An asparagine partway along a helix stands at the centre of this binding site, within reach of both chains of an antibody Fv. The target is a plasmid stabilization protein from the Microgenomates group, or possibly one domain of it.

Target sequence: MKRVLFHPRSLKFLKKISKSDSTRVLNHISQLENVRKHPNLDIKKLATAKKTYRLRVGTIRVIFEMGENSNIIYIHDIDYRGNIY

Starting design: VH: DVQLQESGPSLVKPSQTLSLTCSVTGDSIFSVGGSWIRKFPGNRLEYMGYVDVTDDSVYNPSLKSRISITRDTSKNQYYLDLNSVTTEDTATYYCANFSLNYWGQGTLVTVSA VL: DIVLTQSPATLSVTPGNSVSLSCRASQSVSNDLHWYQQKSHESPRLLIKYASILESGIPSRFRGRGRGTRFRLSINSVETEDFGMYFCQQTYGANYTFGGGTKLEIK

Here is the predicted structure of the unmutated complex.
């Protein structure tokens, strides 16, 4: 099982949005704890950043780093689509 | 590998508080949050609520006046407190991760005089 | 709260035959609907996540489909180890809910 770490700005965003949205986002992030593939998650690798990915949950985007040999997933940012990239 | 184990009393008297602990062991801890679920006699499952990574909690509306779910990350533990229990709270109690794909083995709690 | 209604309550089947279990939501849950199996004296086991994705280690005879308010779990050629309870569960709302369950038993 992978360990998930959150940047403080990601935690701040989660506290600020509706409970329904935060619960749904956290459910999707919790799926990353399983080391298996996640084909139903809307994940895209970012070409300009090493081991960096974007997960889409409705209008919310999650930027995370995941190394192939790392047991750690780092949640860099969570925000609405227009505020990330 | 990750293991979850519920612990606490197996018998609680009516009107008392039921207090359970979920211990998470192994190389990983649930960093997103933890959940409590119960199974009644007759095989009905009820989601009770969660505590998340921000220490915010969401509870089943039918329980929210009586329930508290908290965590202590330094001990790798999640807690359930259920106040003012009745015989209708007799159930097997499970802890799980936030997305419910890792479950403890469950502990039967009987509420009886 | 989002109510999940499972039918039938009990399904009797001879091993080797195929079955289909239904779950209906009181409002749309998109594809945030999951299926669990629970055998006697065991913890629930995730079978299908997000309506149609097999969890790792689950046999391919299990198949999920649906979106919105109507979902089905199919078991192709039921085996003796498949008997037990089946629950649907939604994660679309802030308060997760379970269906009432379907008991799959030997005919």
């Amino acid at each position: 099982m992978k360990r998930v770490l959150f940047h403080p700005r990601s935690l701040k965003f989660l506290k600020k949005i509706s409970k329904s949205d935060s619960t749904r986002v956290l459910n999707h992030i919790s799926q990353l704890e399983n080391v298996r593939k996640h084909p139903n998650l809307d994940i895209k690798k970012l070409a300009t950043a090493k081991k960096t990915y974007r997960l889409r949950v409705g209008t919310i985007r999650v930027i995370f780093e995941m190394g192939e040999n790392s047991n750690i997933i780092y949640i860099h940012d969570i925000d609405y689509r227009g505020n990330i990239y | 590998d990750v293991q979850l184990q519920e612990s606490g009393p197996s018998l609680v008297k009516p009107s008392q508080t039921l207090s359970l602990t979920c211990s998470v062991t192994g190389d990983s801890i649930f960093s997103v949050g933890g959940s409590w679920i119960r199974k009644f006699p007759g095989n009905r499952l009820e989601y009770m609520g969660y505590v998340d990574v921000t220490d915010d909690s969401v509870y089943n509306p039918s329980l929210k006046s009586r329930i508290s779910i908290t965590r202590d990350t330094s001990k790798n533990q999640y807690y359930l407190d259920l106040n003012s229990v009745t015989t209708e709270d007799t159930a097997t109690y499970y802890c799980a991760n936030f997305s419910l794909n890792y479950w403890g083995q469950g502990t039967l709690v009987t509420v009886s005089a | 709260d989002i109510v999940l209604t499972q039918s039938p309550a009990t399904l009797s089947v001879t091993p080797g035959n195929s079955v289909s279990l239904s779950c209906r939501a009181s409002q749309s849950v998109s594809n945030d609907l999951h299926w669990y199996q629970q055998k006697s004296h065991e913890s629930p086991r995730l079978l299908i996540k997000y309506a149609s994705i097999l969890e790792s280690g689950i046999p391919s005879r299990f198949r999920g489909r649906g979106r919105g308010t109507r979902f089905r779990l199919s078991i192709n050629s039921v085996e003796t180890e498949d008997f037990g309870m089946y629950f649907c569960q939604q994660t679309y709302g802030a308060n997760y809910t379970f269906g009432g369950g379907t008991k799959l038993e030997i005919k």

Binder residues are marked HC (heavy chain) or LC (light chain), and unmarked residues, such as that central Asn27, belong to the target. Numbering runs sequentially along each chain. Each mutant is compared with the parent, the best design so far. All structures and outcomes here come from modelling, and none has been checked by experiment.

Does binding to the target get worse or better with LC N31Y/I53T?

Prediction: Better, most likely. LC Asn31 in CDR-L1 has no lasting contact, whereas the longer tyrosine hydrogen-bonds to His28 and rests against Asn40 and Leu41. In CDR-L2, LC Thr53 trades isoleucine's packing on Asn40 for a hydrogen bond to its backbone and contact with Pro39. Both side chains combine packing with a hydroxyl, which plausibly suits this partly polar patch. This mutant becomes the parent.

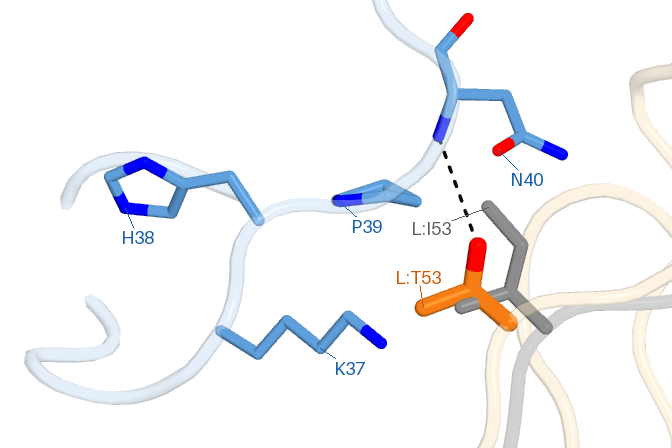
LC I53T beside Lys37, His38, Pro39 and Asn40, with the old side chain gray, the new one orange and target residues blue. These views use one predicted model apiece and draw its polar contacts as dashes; the text follows the consensus of the predictions, so the two can differ.

How does HC F30N/LC Y92F affect recognition of the target?

Prediction: Recognition suffers. HC Phe30 in CDR-H1 lies against Met1, but asparagine only grazes Val4, and neighbouring HC Ser31 loses its packing on Val4 and backbone hydrogen bond to Glu33. LC Phe92 in CDR-L3 leans on Arg24 just as tyrosine does. The looser CDR-H1 may contribute, though neither substitution is tested alone. The parent stays.

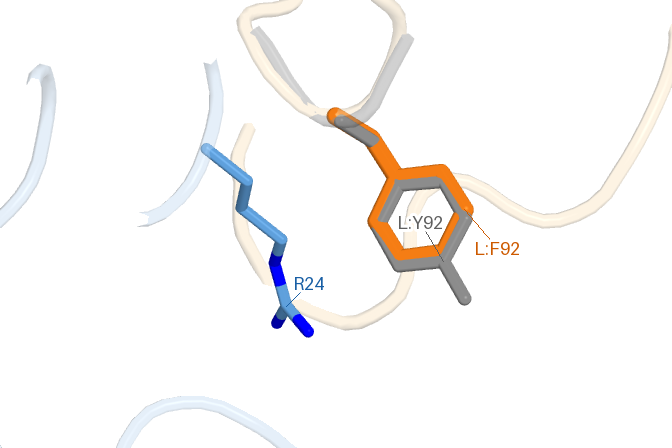
LC Y92F next to Arg24.

Would HC F98K/LC Y96W be preferred over the parent for engaging the target?

Prediction: No, the parent binds far better. HC Phe98 in CDR-H3 covers Thr23, Leu26, Asn27 and Ser30, while LC Tyr96 in CDR-L3 touches Thr23 and hydrogen-bonds to Asn27. The mutant has no reliable modelled pose. A plausible liability is the lysine, which would bring a charge onto an uncharged stretch of helix in place of a flat ring.

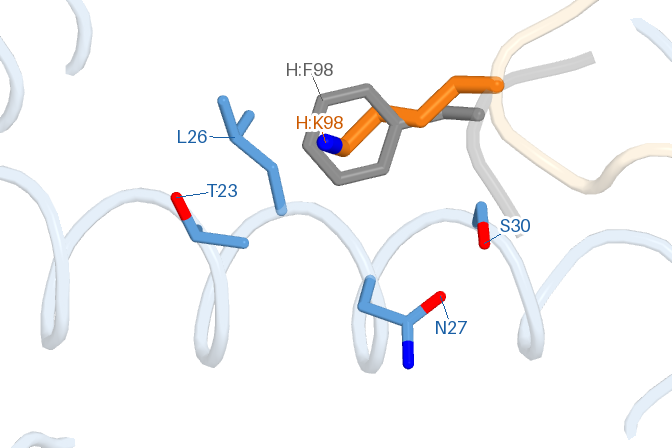
HC F98K facing Thr23, Leu26, Asn27 and Ser30.

If HC D56Y/LC S52T goes into the binder, is the complex more or less stable?

Prediction: Much less stable. HC Asp56 in CDR-H2 forms a salt bridge with Lys19, which tyrosine replaces with packing. LC Thr52 gains a hydrogen bond to Asn40, which serine only brushes, but LC Tyr50 loses its bond to His28. These exchanges do not fully explain so large a drop. Both substitutions are discarded.

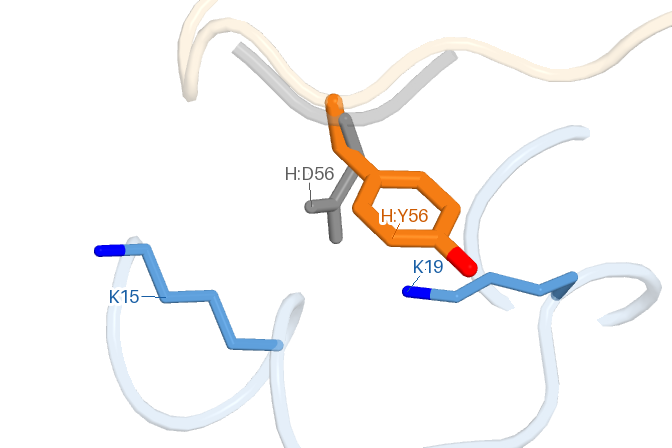
HC D56Y near Lys15 and Lys19.

With HC S28D/S99T, does binding improve or decline?

Prediction: It most likely declines sharply. HC position 28 in CDR-H1 skims Met1 and Arg3 as either serine or aspartate. In CDR-H3, HC Ser99 hydrogen-bonds to Ser30, and threonine fails to keep that bond. HC contacts with Met1, Val4 and Glu33 also fall away. Threonine's extra methyl may crowd the loop against the helix. The parent is unchanged.

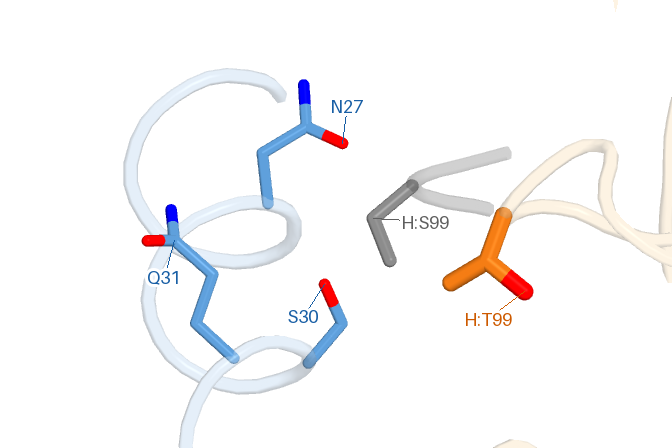
HC S99T beside Asn27, Ser30 and Gln31.

What is the effect of HC F30N/Y50L/S99G with LC Y92F on how well the binder recognises the target?

Prediction: Recognition improves. HC Asn30 again gives up Met1, and LC Phe92 stays on Arg24. HC Leu50 in CDR-H2 keeps tyrosine's packing on Thr23 without its hydrogen bond. HC Gly99 exchanges serine's bond to Ser30 for a backbone bond to Gln31, and LC Lys49 now bonds to Gln31 too.

Since HC F30N/LC Y92F fares worse on its own, the gain appears to depend on HC Y50L, HC S99G or both. Glycine, lacking a side chain, may let the loop settle against the helix. All four substitutions enter the new parent.

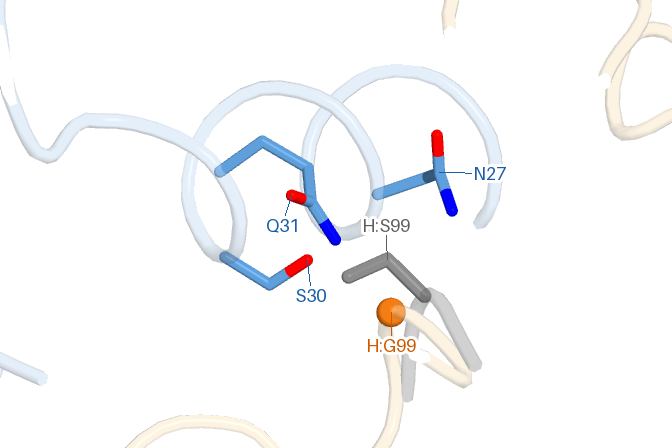
HC S99G alongside Asn27, Ser30 and Gln31.

Is HC F98L/LC Y31M a better choice than the parent for engaging the target?

Prediction: No, the parent binds much better. The mutant cannot be placed on the target with confidence. In the parent, HC Phe98 spans Thr23, Leu26 and Asn27, and LC Tyr31 bonds to His28 while packing against it and Asn40. Leucine and methionine are hydrophobic but offer no flat ring or hydroxyl, so hydrophobicity alone seems insufficient at one or both positions.

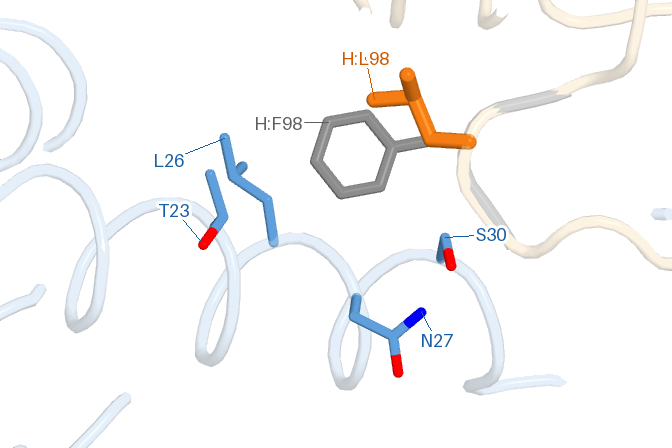
HC F98L laid onto the parent's pose, with Thr23, Leu26, Asn27 and Ser30.

Would HC D56N/LC D32L make the complex more or less stable?

Prediction: Far less stable. HC Asp56 pairs with Lys19, and LC Asp32 in CDR-L1 pairs with Arg24. The substitutions remove both negative charges, and no dependable pose emerges. Acidic partners probably suit this basic end of the helix, although the two losses cannot be weighed separately. The parent stands.

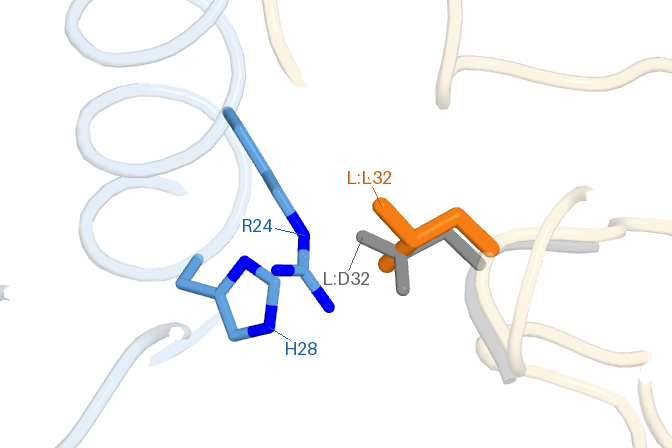
LC D32L laid onto the parent's pose, near Arg24 and His28.

Does LC Y31Q/A94S make binding worse or better?

Prediction: Much worse, most likely. LC Gln31 loses tyrosine's hold on His28 and only just reaches Asn40. In CDR-L3, LC Ala94 touches Lys19 and Ser20, but serine keeps only Ser20. Hydrogen bonds from HC Gly99 and HC Asn101 to Gln31, and from LC Tyr50 to the Asn27 backbone, vanish as well. Glutamine can hydrogen-bond, but it may need a ring's rigidity to stay in place here. Neither substitution is kept.

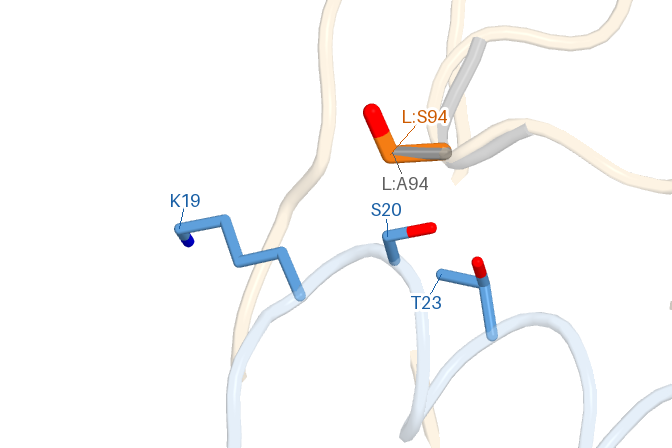
LC A94S near Lys19, Ser20 and Thr23.

What happens to recognition with LC F92L/Y96W?

Prediction: Recognition improves. LC Leu92 packs on Arg24 as phenylalanine does, so a ring seems unnecessary there. LC Trp96 gives up tyrosine's hydrogen bond to the Thr23 backbone and lies across both Thr23 and Asn27. Its broader surface may outweigh that loss and the lapsed packing of LC Thr91 and LC Ala94, though the credit belongs to the pair. The result also casts more suspicion on the lysine in HC F98K/LC Y96W. This mutant is now the parent.

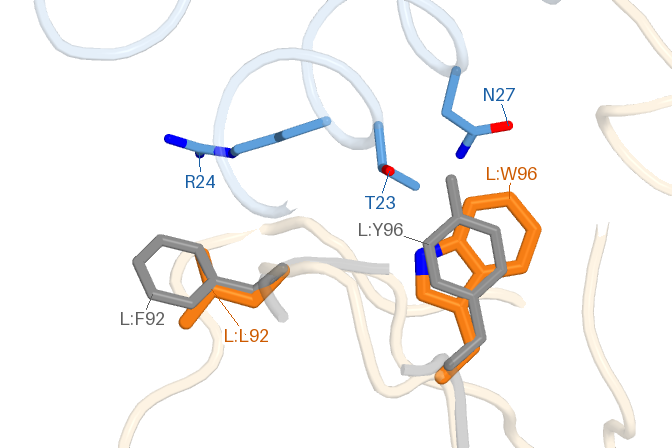
LC Y96W and LC F92L against Thr23, Arg24 and Asn27.

Would HC V53D/F98N with LC Y31R/L92Y engage the target better than the parent?

Prediction: No, the parent binds far better. No trustworthy pose is found. HC Val53 in CDR-H2 normally meets Phe6 and Leu11, hydrophobic surroundings that would poorly accommodate aspartate. The mutant also removes the HC Phe98 ring from the central helix and the LC Tyr31 ring from His28 and Asn40. LC Tyr92 restores a residue already seen packing on Arg24, so it is the least likely culprit.

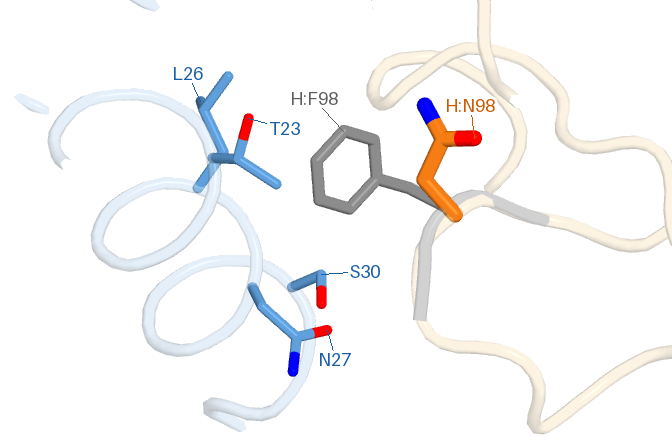
HC F98N laid onto the parent's pose, with Thr23, Leu26, Asn27 and Ser30.

If the binder takes on HC S57A/LC Y50L, does the complex gain or lose stability?

Prediction: It loses a great deal. LC Tyr50 in CDR-L2 hydrogen-bonds to the side chains and backbone of Asn27 and His28. Leucine retains the packing on His28, Gln31 and Leu41 but cannot make those bonds. HC Ala57 in CDR-H2 loses serine's backbone bond to Lys19, and the CDR-H3 bonds to Gln31 disappear. New contacts elsewhere evidently do not compensate, and the tyrosine's polar network looks like the larger loss. The parent is retained.

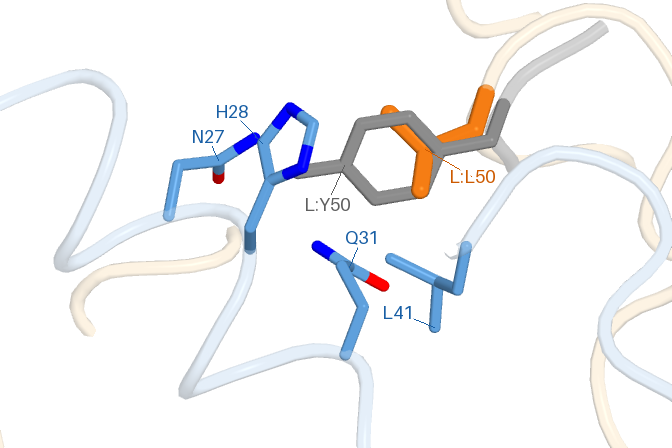
LC Y50L among Asn27, His28, Gln31 and Leu41.

Is binding worse or better with HC D52A/T54G?

Prediction: Most likely neither. In CDR-H2, HC Ala52 scarcely reaches Leu26, on which aspartate rests. HC Gly54 gives up threonine's packing on Leu11, Leu14 and Lys15 but gains a backbone bond to Lys15, which may offset the loss. The salt bridge from HC Asp56 to Lys19 also lapses, suggesting that it is not indispensable by itself. With no clear gain, the parent stays.

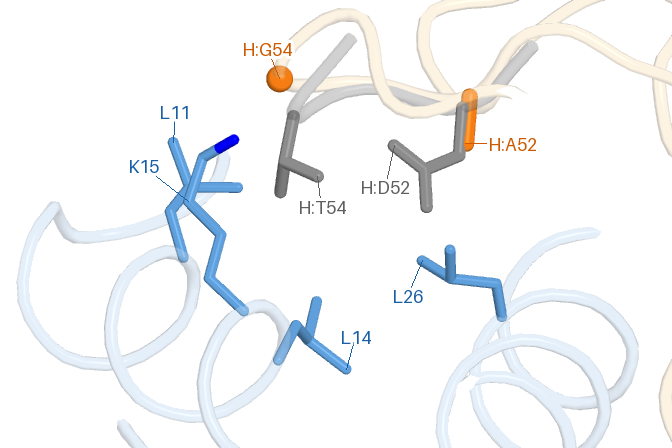
HC T54G and HC D52A near Leu11, Leu14, Lys15 and Leu26.

How well does the binder recognise the target after LC Y31V/D32T?

Prediction: Recognition suffers badly. The model finds no convincing pose. Valine is probably too short to replace LC Tyr31 against His28 and Asn40, and threonine lacks the charge with which LC Asp32 holds Arg24. Either loss could be responsible, and both substitutions are dropped.

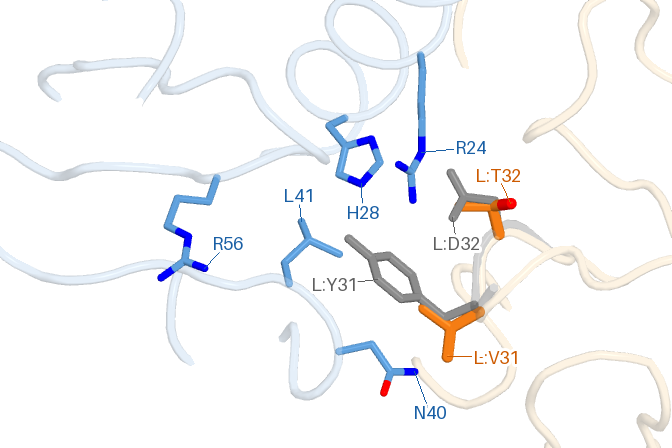
LC Y31V and LC D32T laid onto the parent's pose, with Arg24, His28, Asn40, Leu41 and Arg56.

Would LC S56T/L92N be preferred over the parent?

Prediction: No, the parent binds better. LC Thr56 in CDR-L2 gains a hydrogen bond to Glu33, which serine hardly touches, but LC Asn92 makes only glancing contact with Arg24. Tyrosine, phenylalanine and leucine all pack there, suggesting that the arginine's long side chain needs a nonpolar surface beside it.

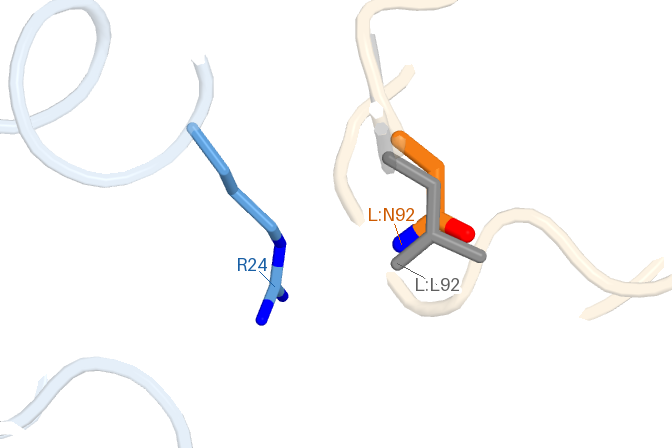
LC L92N next to Arg24.

The best design overall carries HC F30N/Y50L/S99G and LC N31Y/I53T/Y92L/Y96W. It is predicted to bind far better than the starting design, with a confidently modelled interface.

Final design: VH: DVQLQESGPSLVKPSQTLSLTCSVTGDSINSVGGSWIRKFPGNRLEYMGLVDVTDDSVYNPSLKSRISITRDTSKNQYYLDLNSVTTEDTATYYCANFGLNYWGQGTLVTVSA VL: DIVLTQSPATLSVTPGNSVSLSCRASQSVSYDLHWYQQKSHESPRLLIKYASTLESGIPSRFRGRGRGTRFRLSINSVETEDFGMYFCQQTLGANWTFGGGTKLEIK

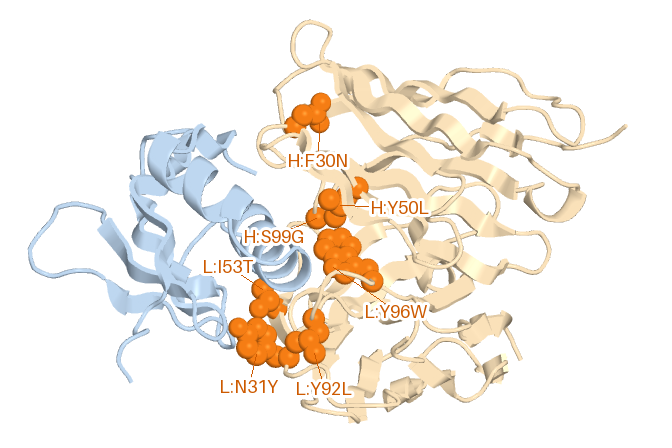
The whole final complex, with the target pale blue, the binder pale orange and side chains that differ from the start as orange spheres.

Because the substitutions come in groups, the preference at any single position is an inference. The predictions favor aromatic cover along the central helix: HC Phe98 and LC Trp96 over Thr23 and Asn27, with LC Tyr31 and LC Tyr50 supplying both packing and hydrogen bonds around His28. Arg24 appears best served by an acid at LC 32 and a hydrophobic side chain at LC 92. The favored design also keeps HC Val53 against Phe6 and Leu11, HC Asp56 near Lys19, and glycine at HC 99, whose backbone bonds to Gln31. HC positions 52 and 54 seem to tolerate smaller residues.

The predictions argue against replacing those aromatic residues with nonaromatic ones, removing the acids that face the basic patch, putting charge against hydrophobic surfaces, or crowding HC 99. An extra hydrogen bond at the rim is unlikely to repay lost contacts along the helix.